# A nanobody against a Treponema anti-sigma regulatory factor

The starting design was a 117-residue nanobody modelled against a largely helical face of an anti-sigma regulatory factor, a Ser/Thr protein kinase from Treponema.

Target sequence: MPVKIFEAADENLEAVNDFIHEQIKPFSCHSQTLFQIDLAVEEIFVNISHYAYSPDKGTVQIDCSVEKTSDAPAKLTVSFTDSGKAFNPLEKPDPDITASVEEREIGGLGIFLTKKYMDTVSYVRKNNRNVLTITKTIS

Starting nanobody: QLQLVESGGGLVQAGGSLRLSCTASGSIPRHGWFRQGPGKEREFVAYIFSISNSIYYADSVKGRFTISRDNAKNTLYLQMNSLKSEDTAVYYCAAKNYGRNSQFYVWGKGTRVTVSS

The predicted pose of the binder on its target:
Amino acid sequence: MPVKIFEAADENLEAVNDFIHEQIKPFSCHSQTLFQIDLAVEEIFVNISHYAYSPDKGTVQIDCSVEKTSDAPAKLTVSFTDSGKAFNPLEKPDPDITASVEEREIGGLGIFLTKKYMDTVSYVRKNNRNVLTITKTIS
Amino acid sequence: QLQLVESGGGLVQAGGSLRLSCTASGSIPRHGWFRQGPGKEREFVAYIFSISNSIYYADSVKGRFTISRDNAKNTLYLQMNSLKSEDTAVYYCAAKNYGRNSQFYVWGKGTRVTVSS
């Protein structure tokens, strides 16, 4: 299972995307599906970069694989592991998109679009690590 | 405080065209268009990733809509051609805001597009 460690900083988002795209590339992913994956990865990685270690610095381990069985569509799994403070973004309320512009900004710490677009999103806190895992059927 | 203002919506006949604009009060690295039809959830329409310059479209609009931007004017555009009744929606501009100690989407107030048969 491919694994890579990145400094948790916004300038590394492109390298994170490249690593994940390398795993997807053999499987002919639709552009809309790739957009949804890239958006989810951005939400998750930027949350870690800004909040997991603040004001200190830290790293994120990314596990990324694609599994294909003969009779099923390919399935992407990406796990994000950090050693920062405990934070479950799944407990964050989604932004209220019917509210005013100012009220909509309050919900920015959640992973709203990740929950909308991924097949599964799960979180576990274990051994002083946050592990957030997303899955998506790609074809 | 980042603000987004959409314009260019209106009533148009099926098969017609509209151009939507979204003007930002400051520079935005990532932004896109979403829409919400009556009684439906907000859905993705088109998005530009500023780092890769990758452009993505929802399947329902691919080939008919074109997203572009003018960085000098802090303006995002959506050219909508060959409009269909199912394109009737409130169209929202959205951008990532890199505010201090937060990351969140900033949404405009929306601009209404009505496509009549």
């Amino acid at each position: 299972m491919p694994v890579k460690i990145f400094e948790a900083a916004d300038e590394n988002l492109e390298a994170v995307n490249d690593f994940i795209h390398e795993q997807i590339k053999p499987f002919s992913c639709h552009s809309q599906t790739l957009f949804q994956i890239d958006l989810a990865v951005e939400e998750i990685f930027v949350n870690i970069s800004h909040y997991a270690y603040s004001p200190d610095k830290g790293t994120v381990q990314i596990d990324c694989s694609v599994e294909k069985t003969s009779d099923a569509p390919a399935k992407l799994t990406v796990s994000f592991t950090d050693s920062g403070k405990a934070f479950n973004p799944l407990e964050k309320p989604d932004p209220d998109i019917t509210a005013s512009v100012e009220e909509r900004e309050i919900g920015g710490l959640g992973i709203f679009l990740t929950k909308k677009y991924m097949d599964t999103v799960s979180y576990v806190r274990k051994n002083n690590r946050n592990v957030l895992t997303i899955t998506k059927t790609i074809s | 405080q980042l603000q987004l203002v959409e314009s260019g919506g209106g009533l148009v006949q099926a098969g017609g065209s509209l151009r939507l604009s979204c003007t930002a009060s400051g520079s935005i690295p990532r932004h896109g268009w979403f829409r919400q039809g009556p009684g439906k959830e907000r859905e993705f329409v088109a998005y530009i990733f500023s780092i890769s310059n990758s452009i993505y479209y929802a399947d329902s609009v691919k080939g008919r809509f074109t997203i572009s931007r003018d960085n000098a004017k802090n303006t995002l555009y959506l050219q909508m051609n060959s409009l269909k009744s199912e394109d009737t929606a409130v169209y929202y501009c959205a951008a990532k805001n890199y505010g201090r100690n937060s990351q969140f989407y900033v949404w405009g107030k929306g601009t209404r597009v009505t496509v009549s048969s």

All structures and changes in binding were predicted by computation, and none was checked by experiment. Numbering runs sequentially along each chain, without an antibody scheme.

Binder residues Phe44, Tyr47, Phe49 and Tyr56 gathered around target Phe35, with Tyr56 also hydrogen-bonding to target Asp38. Binder Ile51 rested against target Leu13 and Glu14, while binder Arg30 and Glu41 formed salt bridges with target Glu42 and Lys116, respectively. The nanobody's third variable loop, CDR3, reached target Val46, His50, Tyr51, Gly108 and Leu113.

## Round 1

With tyrosine in place of Phe104, predicted binding moved upward, and the variant became the parent sequence. Phenylalanine had packed against target Gly108, whereas tyrosine only grazed Gly108 and Gly110, so the contacts did not explain the gain.

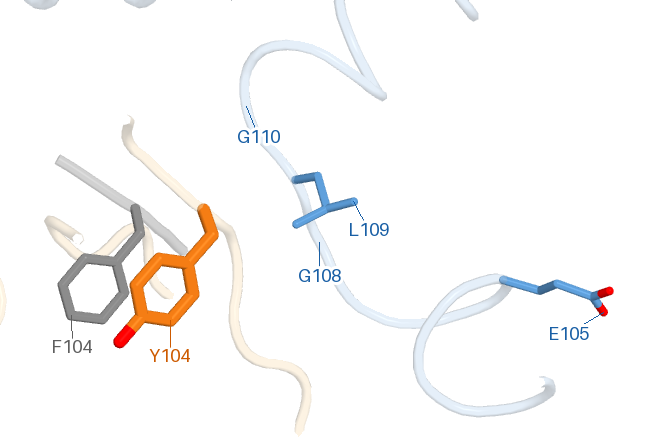
Tyrosine in place of Phe104 near target Gly108 and Gly110, with the old side chain gray, the new one orange and target residues blue. Only one of the repeated predictions is pictured each time, with dashes for its possible hydrogen bonds; the text follows the consensus of the predictions, so the two can differ.

## Round 2

Consider tryptophan in place of both Phe49 and Asn101, with tyrosine in place of Ser102, which greatly worsened predicted binding. The variant had no reliable pose and was dropped. Phe49 had fitted among target Phe35, Asp38, Leu39 and Glu42, where a larger ring may have been crowded, although all three replacements added bulk.

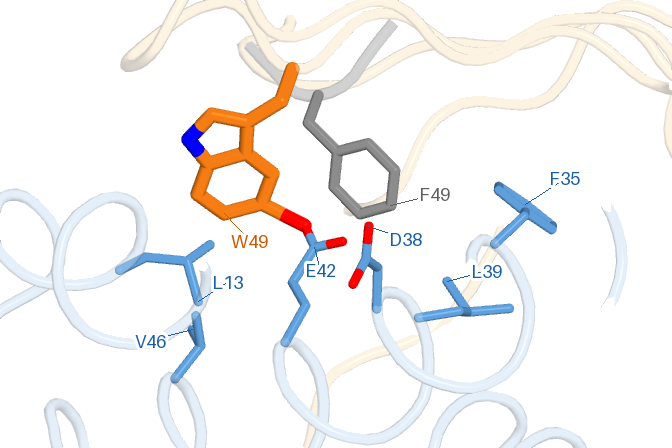
Tryptophan in place of Phe49, with target Phe35, Asp38, Leu39 and Glu42.

## Round 3

The variant with threonine in place of Ser52 outperformed the parent sequence in predicted binding and was kept. Serine had merely brushed target Glu14; threonine packed against both Leu13 and Glu14, suggesting that its extra methyl group filled a small gap. Binder Tyr57 also gained a backbone hydrogen bond to target Ser31.

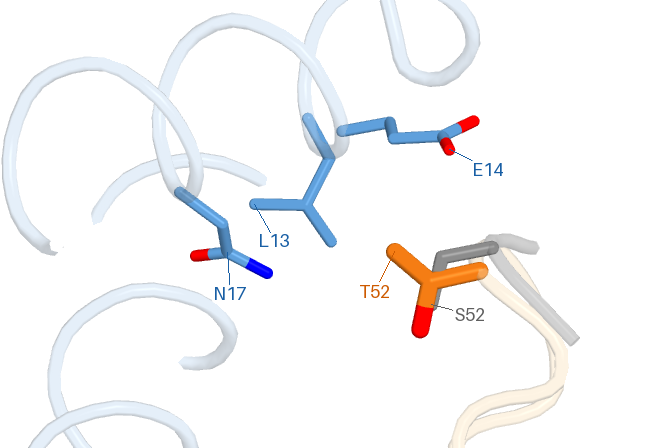
Threonine in place of Ser52, beside target Leu13 and Glu14.

## Round 4

According to the structural model, alanine in place of Lys96, threonine in place of Gly99 and glycine in place of Ser102 sharply decreased binding, and the set was discarded. Lys96's salt bridge to target Glu42 and Gly99's backbone hydrogen bond to target Tyr51 disappeared. New contacts in the shifted pose, including a salt bridge from binder Arg30 to target Glu43, apparently could not compensate.

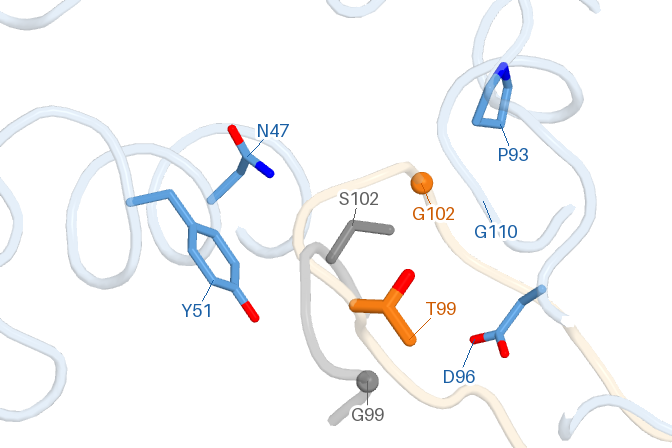
Threonine in place of Gly99 and glycine in place of Ser102, with target Asn47 and Tyr51.

## Round 5

With isoleucine in place of both Tyr98 and Tyr105, glycine in place of Ser102 and arginine in place of Gln103, predicted binding rose. All four were carried forward.

Arg103 preserved glutamine's contact with target Val46 and added salt bridges to target Glu42 and Glu43, while Ile105 stayed against target Leu113. The pose shifted, binder Arg30 lost its salt bridge, and binder position 98 gave up packing against target Val46 and His50. Charge pairing plausibly outweighed these losses, though arginine was not tested alone.

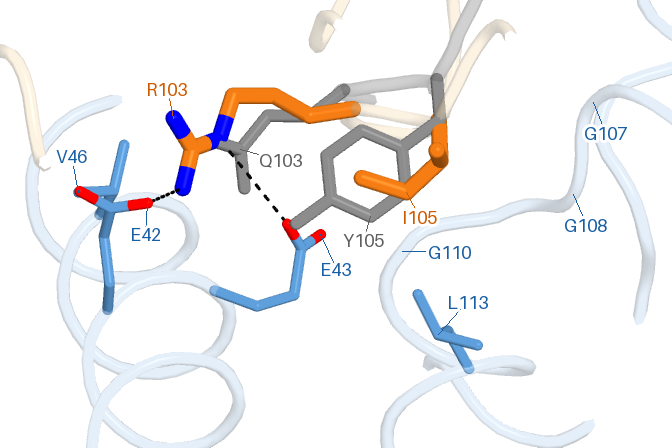
Arginine in place of Gln103 and isoleucine in place of Tyr105, with target Glu42, Glu43 and Leu113.

## Round 6

Consider phenylalanine in place of Tyr47, leucine in place of both Tyr56 and Gly99, and tyrosine in place of Gly102, which severely worsened modelled binding. No dependable pose emerged, and the parent sequence stood. Both original tyrosines had touched target Phe35, and leucine could not supply Tyr56's hydrogen bond to target Asp38, one possible cause among several.

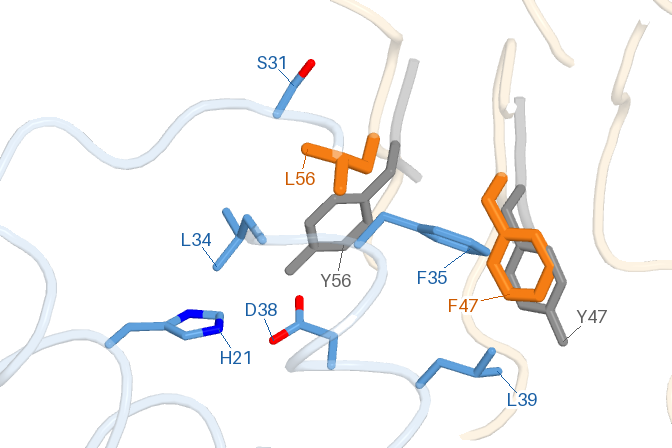
Leucine in place of Tyr56 and phenylalanine in place of Tyr47, around target Phe35 and Asp38.

## Round 7

The variant with asparagine in place of Tyr47, aspartate in place of Ile98 and proline in place of Gly99 fell far below the parent sequence in predicted binding. It could not be placed with confidence and was set aside. Removing the ring against target Phe35 and Leu39 may have hurt, as may stiffening CDR3 or adding negative charge near an acidic surface.

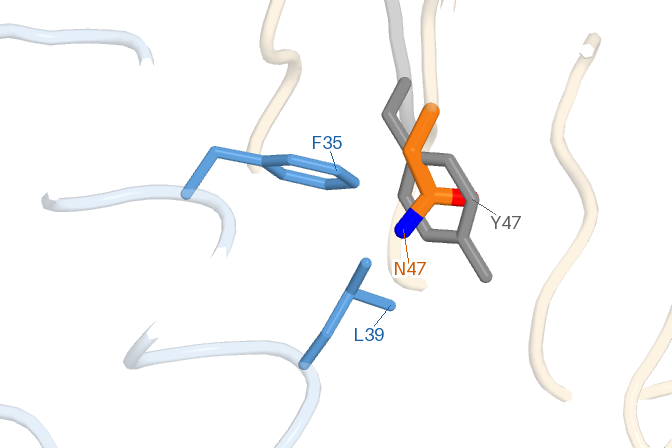
Asparagine in place of Tyr47, with target Phe35 and Leu39.

## Round 8

In the model, arginine in place of Ile51, tyrosine in place of Arg103 and lysine in place of Tyr104 greatly decreased binding, and none was kept. In the parent sequence, Ile51 had lain against target Asp10 and Leu13, Arg103 had paired with target Glu42 and Glu43, and Tyr104 had met target Leu109. The redistributed charges probably suited these sites poorly, but no trustworthy pose was available to show it.

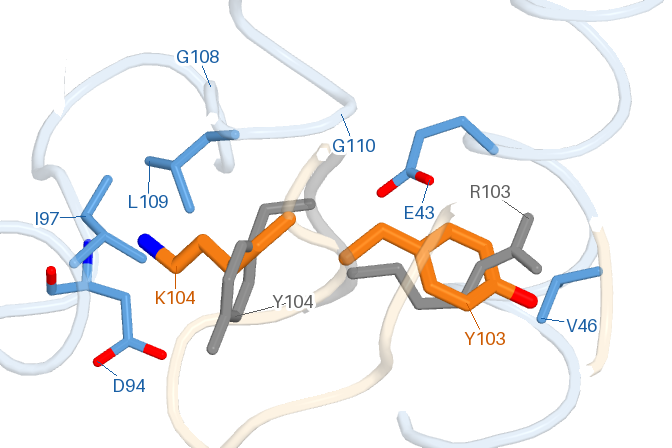
Tyrosine in place of Arg103 and lysine in place of Tyr104, laid onto the earlier pose beside target Glu43 and Leu109.

## Round 9

With tyrosine in place of Pro29, serine in place of Arg30 and methionine in place of His31, computed binding went up, giving a new parent sequence. None of the outgoing residues still held a steady target contact. In the shifted pose, Tyr29 lay against target Glu42 and Val46, and Ser30 hydrogen-bonded to Glu42, while Met31 remained unengaged. This foothold may have offset binder Arg103's lost bonds to target Glu42 and Gly110.

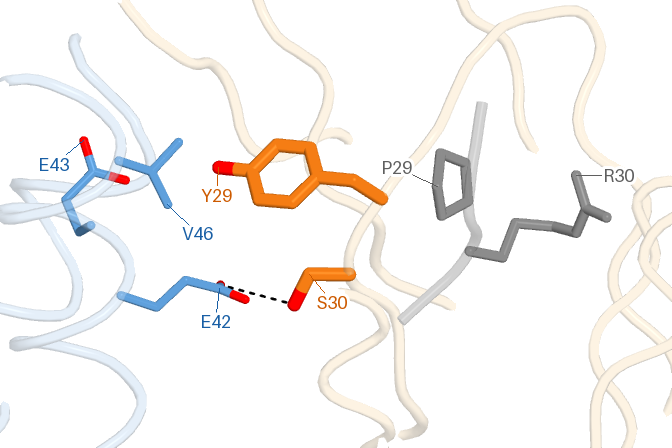
Tyrosine in place of Pro29 and serine in place of Arg30 near target Glu42 and Val46, with the old binder laid onto the new pose.

## Round 10

Consider asparagine in place of Ser54, which worsened predicted binding and was rejected. Serine had made no lasting contact, and asparagine only skimmed target Asn17 and Asp38. The amide perhaps shed water without gaining a hydrogen bond in return.

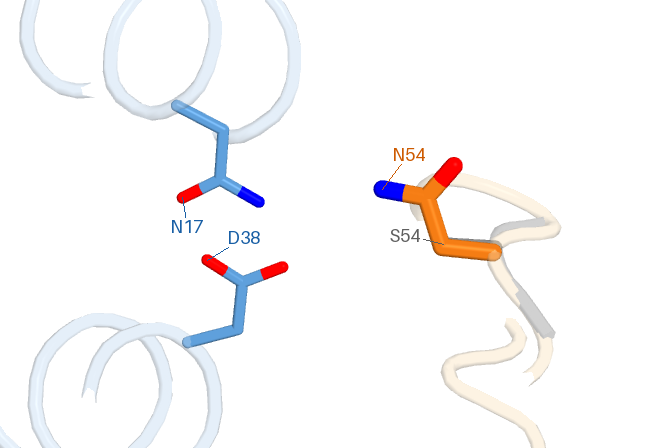
Asparagine in place of Ser54, near target Asn17 and Asp38.

## Round 11

The variant with proline in place of Ile51 badly underperformed the parent sequence in modelled binding and was dropped. Proline kept contact with target Leu13 but lost Asp10; the pose moved, and binder Thr52 came away from Leu13. Proline's short reach and constrained backbone probably unsettled this segment.

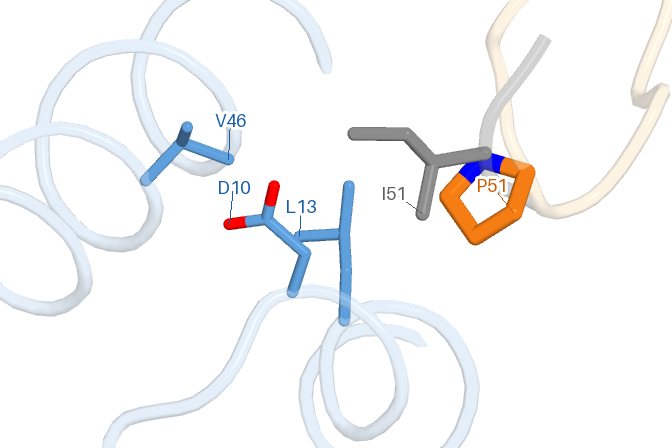
Proline in place of Ile51, with target Asp10 and Leu13.

## Round 12

According to the model, serine in place of Thr52 decreased binding, so threonine stayed. Serine held target Leu13 but lost packing against Glu14. Although binder Tyr104 gained contact with target Gly108, the reversal supported the value of threonine's methyl group.

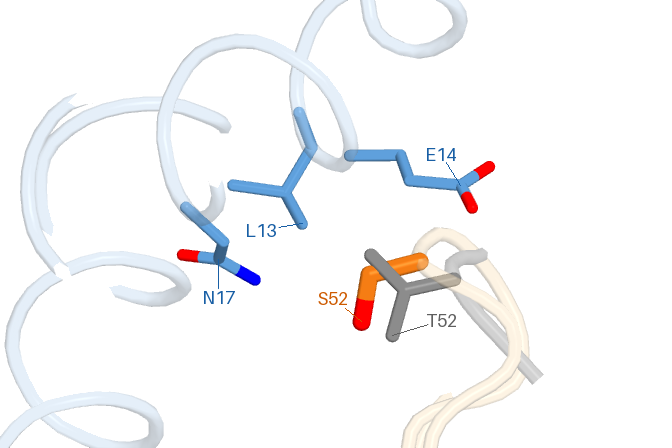
Serine in place of Thr52, beside target Leu13 and Glu14.

## Round 13

With asparagine in place of Ser54, serine in place of Arg100 and glycine in place of Asn101, predicted binding moved downward, and the parent sequence remained. Ser100 and Gly101 only brushed target Tyr51. Asn54, again grazing target Asn17 and Asp38, had been unfavorable alone and might account for the decline.

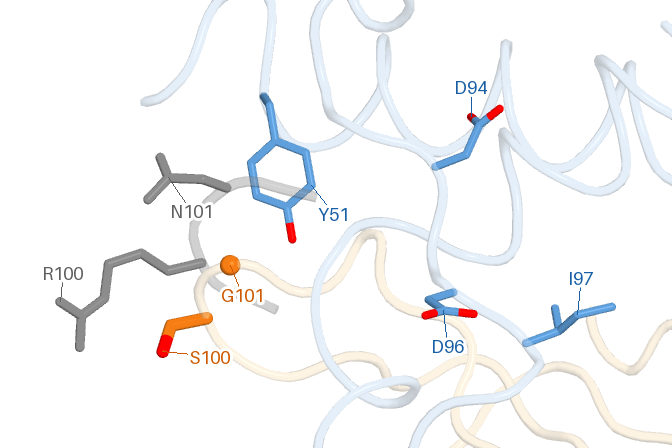
Glycine in place of Asn101 and serine in place of Arg100, near target Tyr51.

## Round 14

Consider tyrosine in place of Ile105, a reversion that weakened expected binding and was not retained. Isoleucine had touched target Leu109 and Leu113, whereas tyrosine packed against Leu113 alone. A branched aliphatic side chain seemed to fit this leucine pair better.

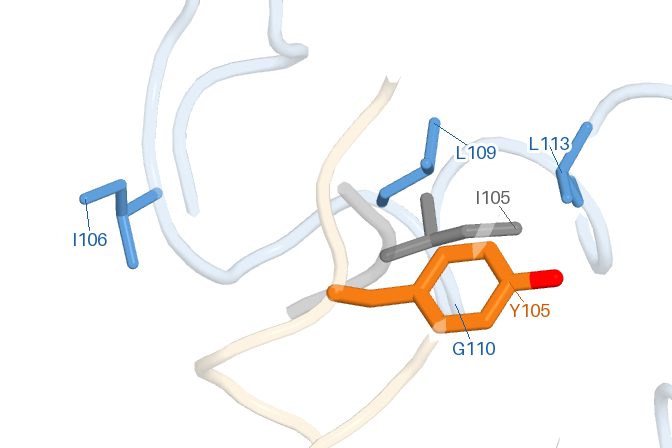
Tyrosine in place of Ile105, with target Leu109 and Leu113.

## Round 15

The variant with tyrosine in place of Ile51 trailed the parent sequence in predicted binding and was discarded. Yet tyrosine preserved packing against target Asp10 and Leu13 and added a hydrogen bond to Asp10, while binder Thr52 and Arg103 gained contacts with target Asn17 and His50, respectively. These added contacts left the decline unexplained.

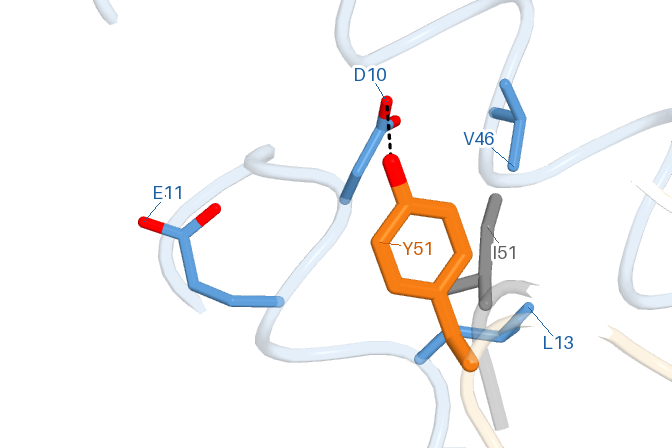
Tyrosine in place of Ile51, beside target Asp10 and Leu13.

## Round 16

In the structural model, leucine in place of Phe49, asparagine in place of Tyr56 and tyrosine in place of Arg103 steeply decreased binding. No credible pose remained, and the parent sequence was retained. Losing two rings around target Phe35 was a likely cause, though inseparable from the loss of Arg103, which had rested against target Asn47.

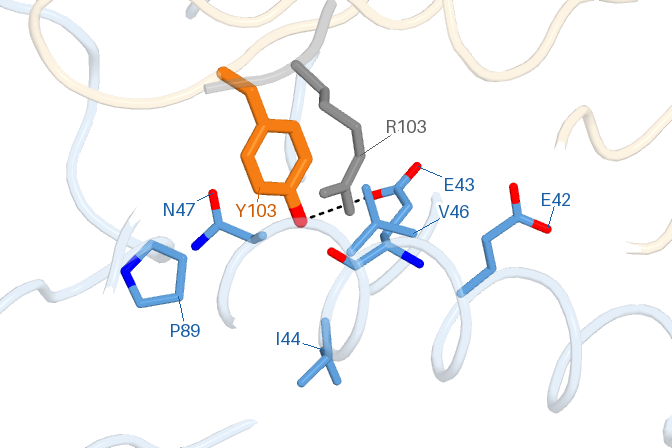
Tyrosine in place of Arg103, with target Glu43, Val46 and Asn47.

## Round 17

With leucine in place of Ile51, glycine in place of Asn97 and glutamine in place of Tyr104, predicted binding rose, and all three were adopted. Leucine maintained contact with target Asp10 and Leu13, while the other two positions had no steady contact before or after. The pose shifted and brought binder Trp107 against target Leu109, a possible source of the gain that could not be assigned to one replacement.

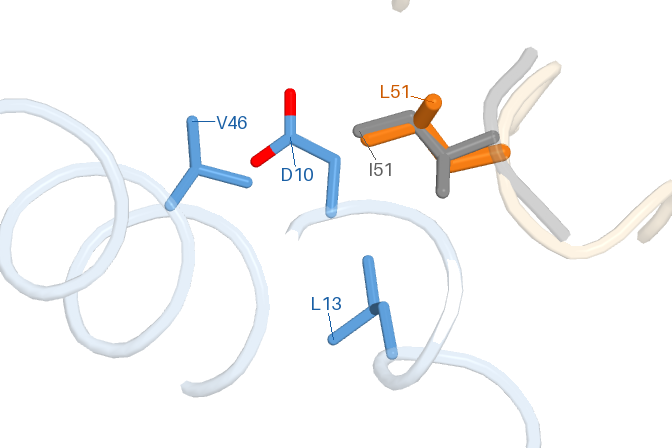
Leucine in place of Ile51, beside target Asp10 and Leu13.

## What the target wants from a binder

Round 17 gave the best design, with predicted binding far better than at the start and a confidently modelled interface.

Final nanobody: QLQLVESGGGLVQAGGSLRLSCTASGSIYSMGWFRQGPGKEREFVAYIFSLTNSIYYADSVKGRFTISRDNAKNTLYLQMNSLKSEDTAVYYCAAKGIGRNGRQIVWGKGTRVTVSS

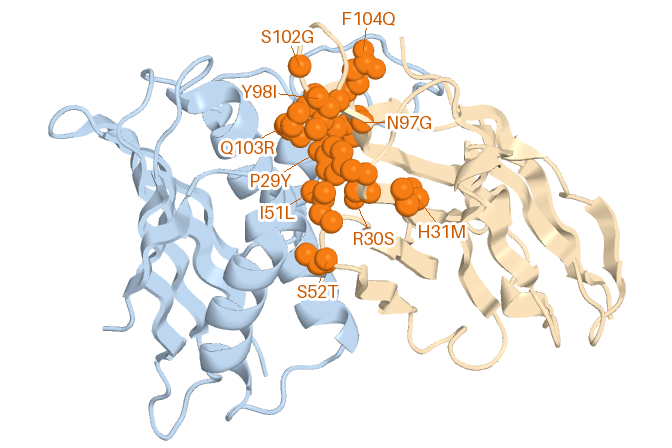
The final complex, with the target pale blue, the binder pale orange and side chains that differ from the start as orange spheres.

The predictions favored aromatic residues at binder positions 44, 47, 49 and 56 around target Phe35, with Tyr56 bonding to target Asp38. Every variant that altered this cluster lost its reliable pose, although each carried other replacements and Phe44 was never varied.

Near target Leu13, they favored isoleucine or leucine at binder position 51 and threonine at 52. Target Glu42, Glu43 and Val46 were met by the binder's positively charged Lys96 and Arg103, hydrogen-bonding Ser30 and aromatic Tyr29. Target Leu109 took hydrophobic partners, binder Ile105 and Trp107.

Single replacements argued against proline or tyrosine at binder position 51, serine at 52, asparagine at 54 and tyrosine at 105. Overall, the predictions favored an intact aromatic cluster, positive charge facing the glutamate pair, and well-fitted nonpolar groups against the target's leucines.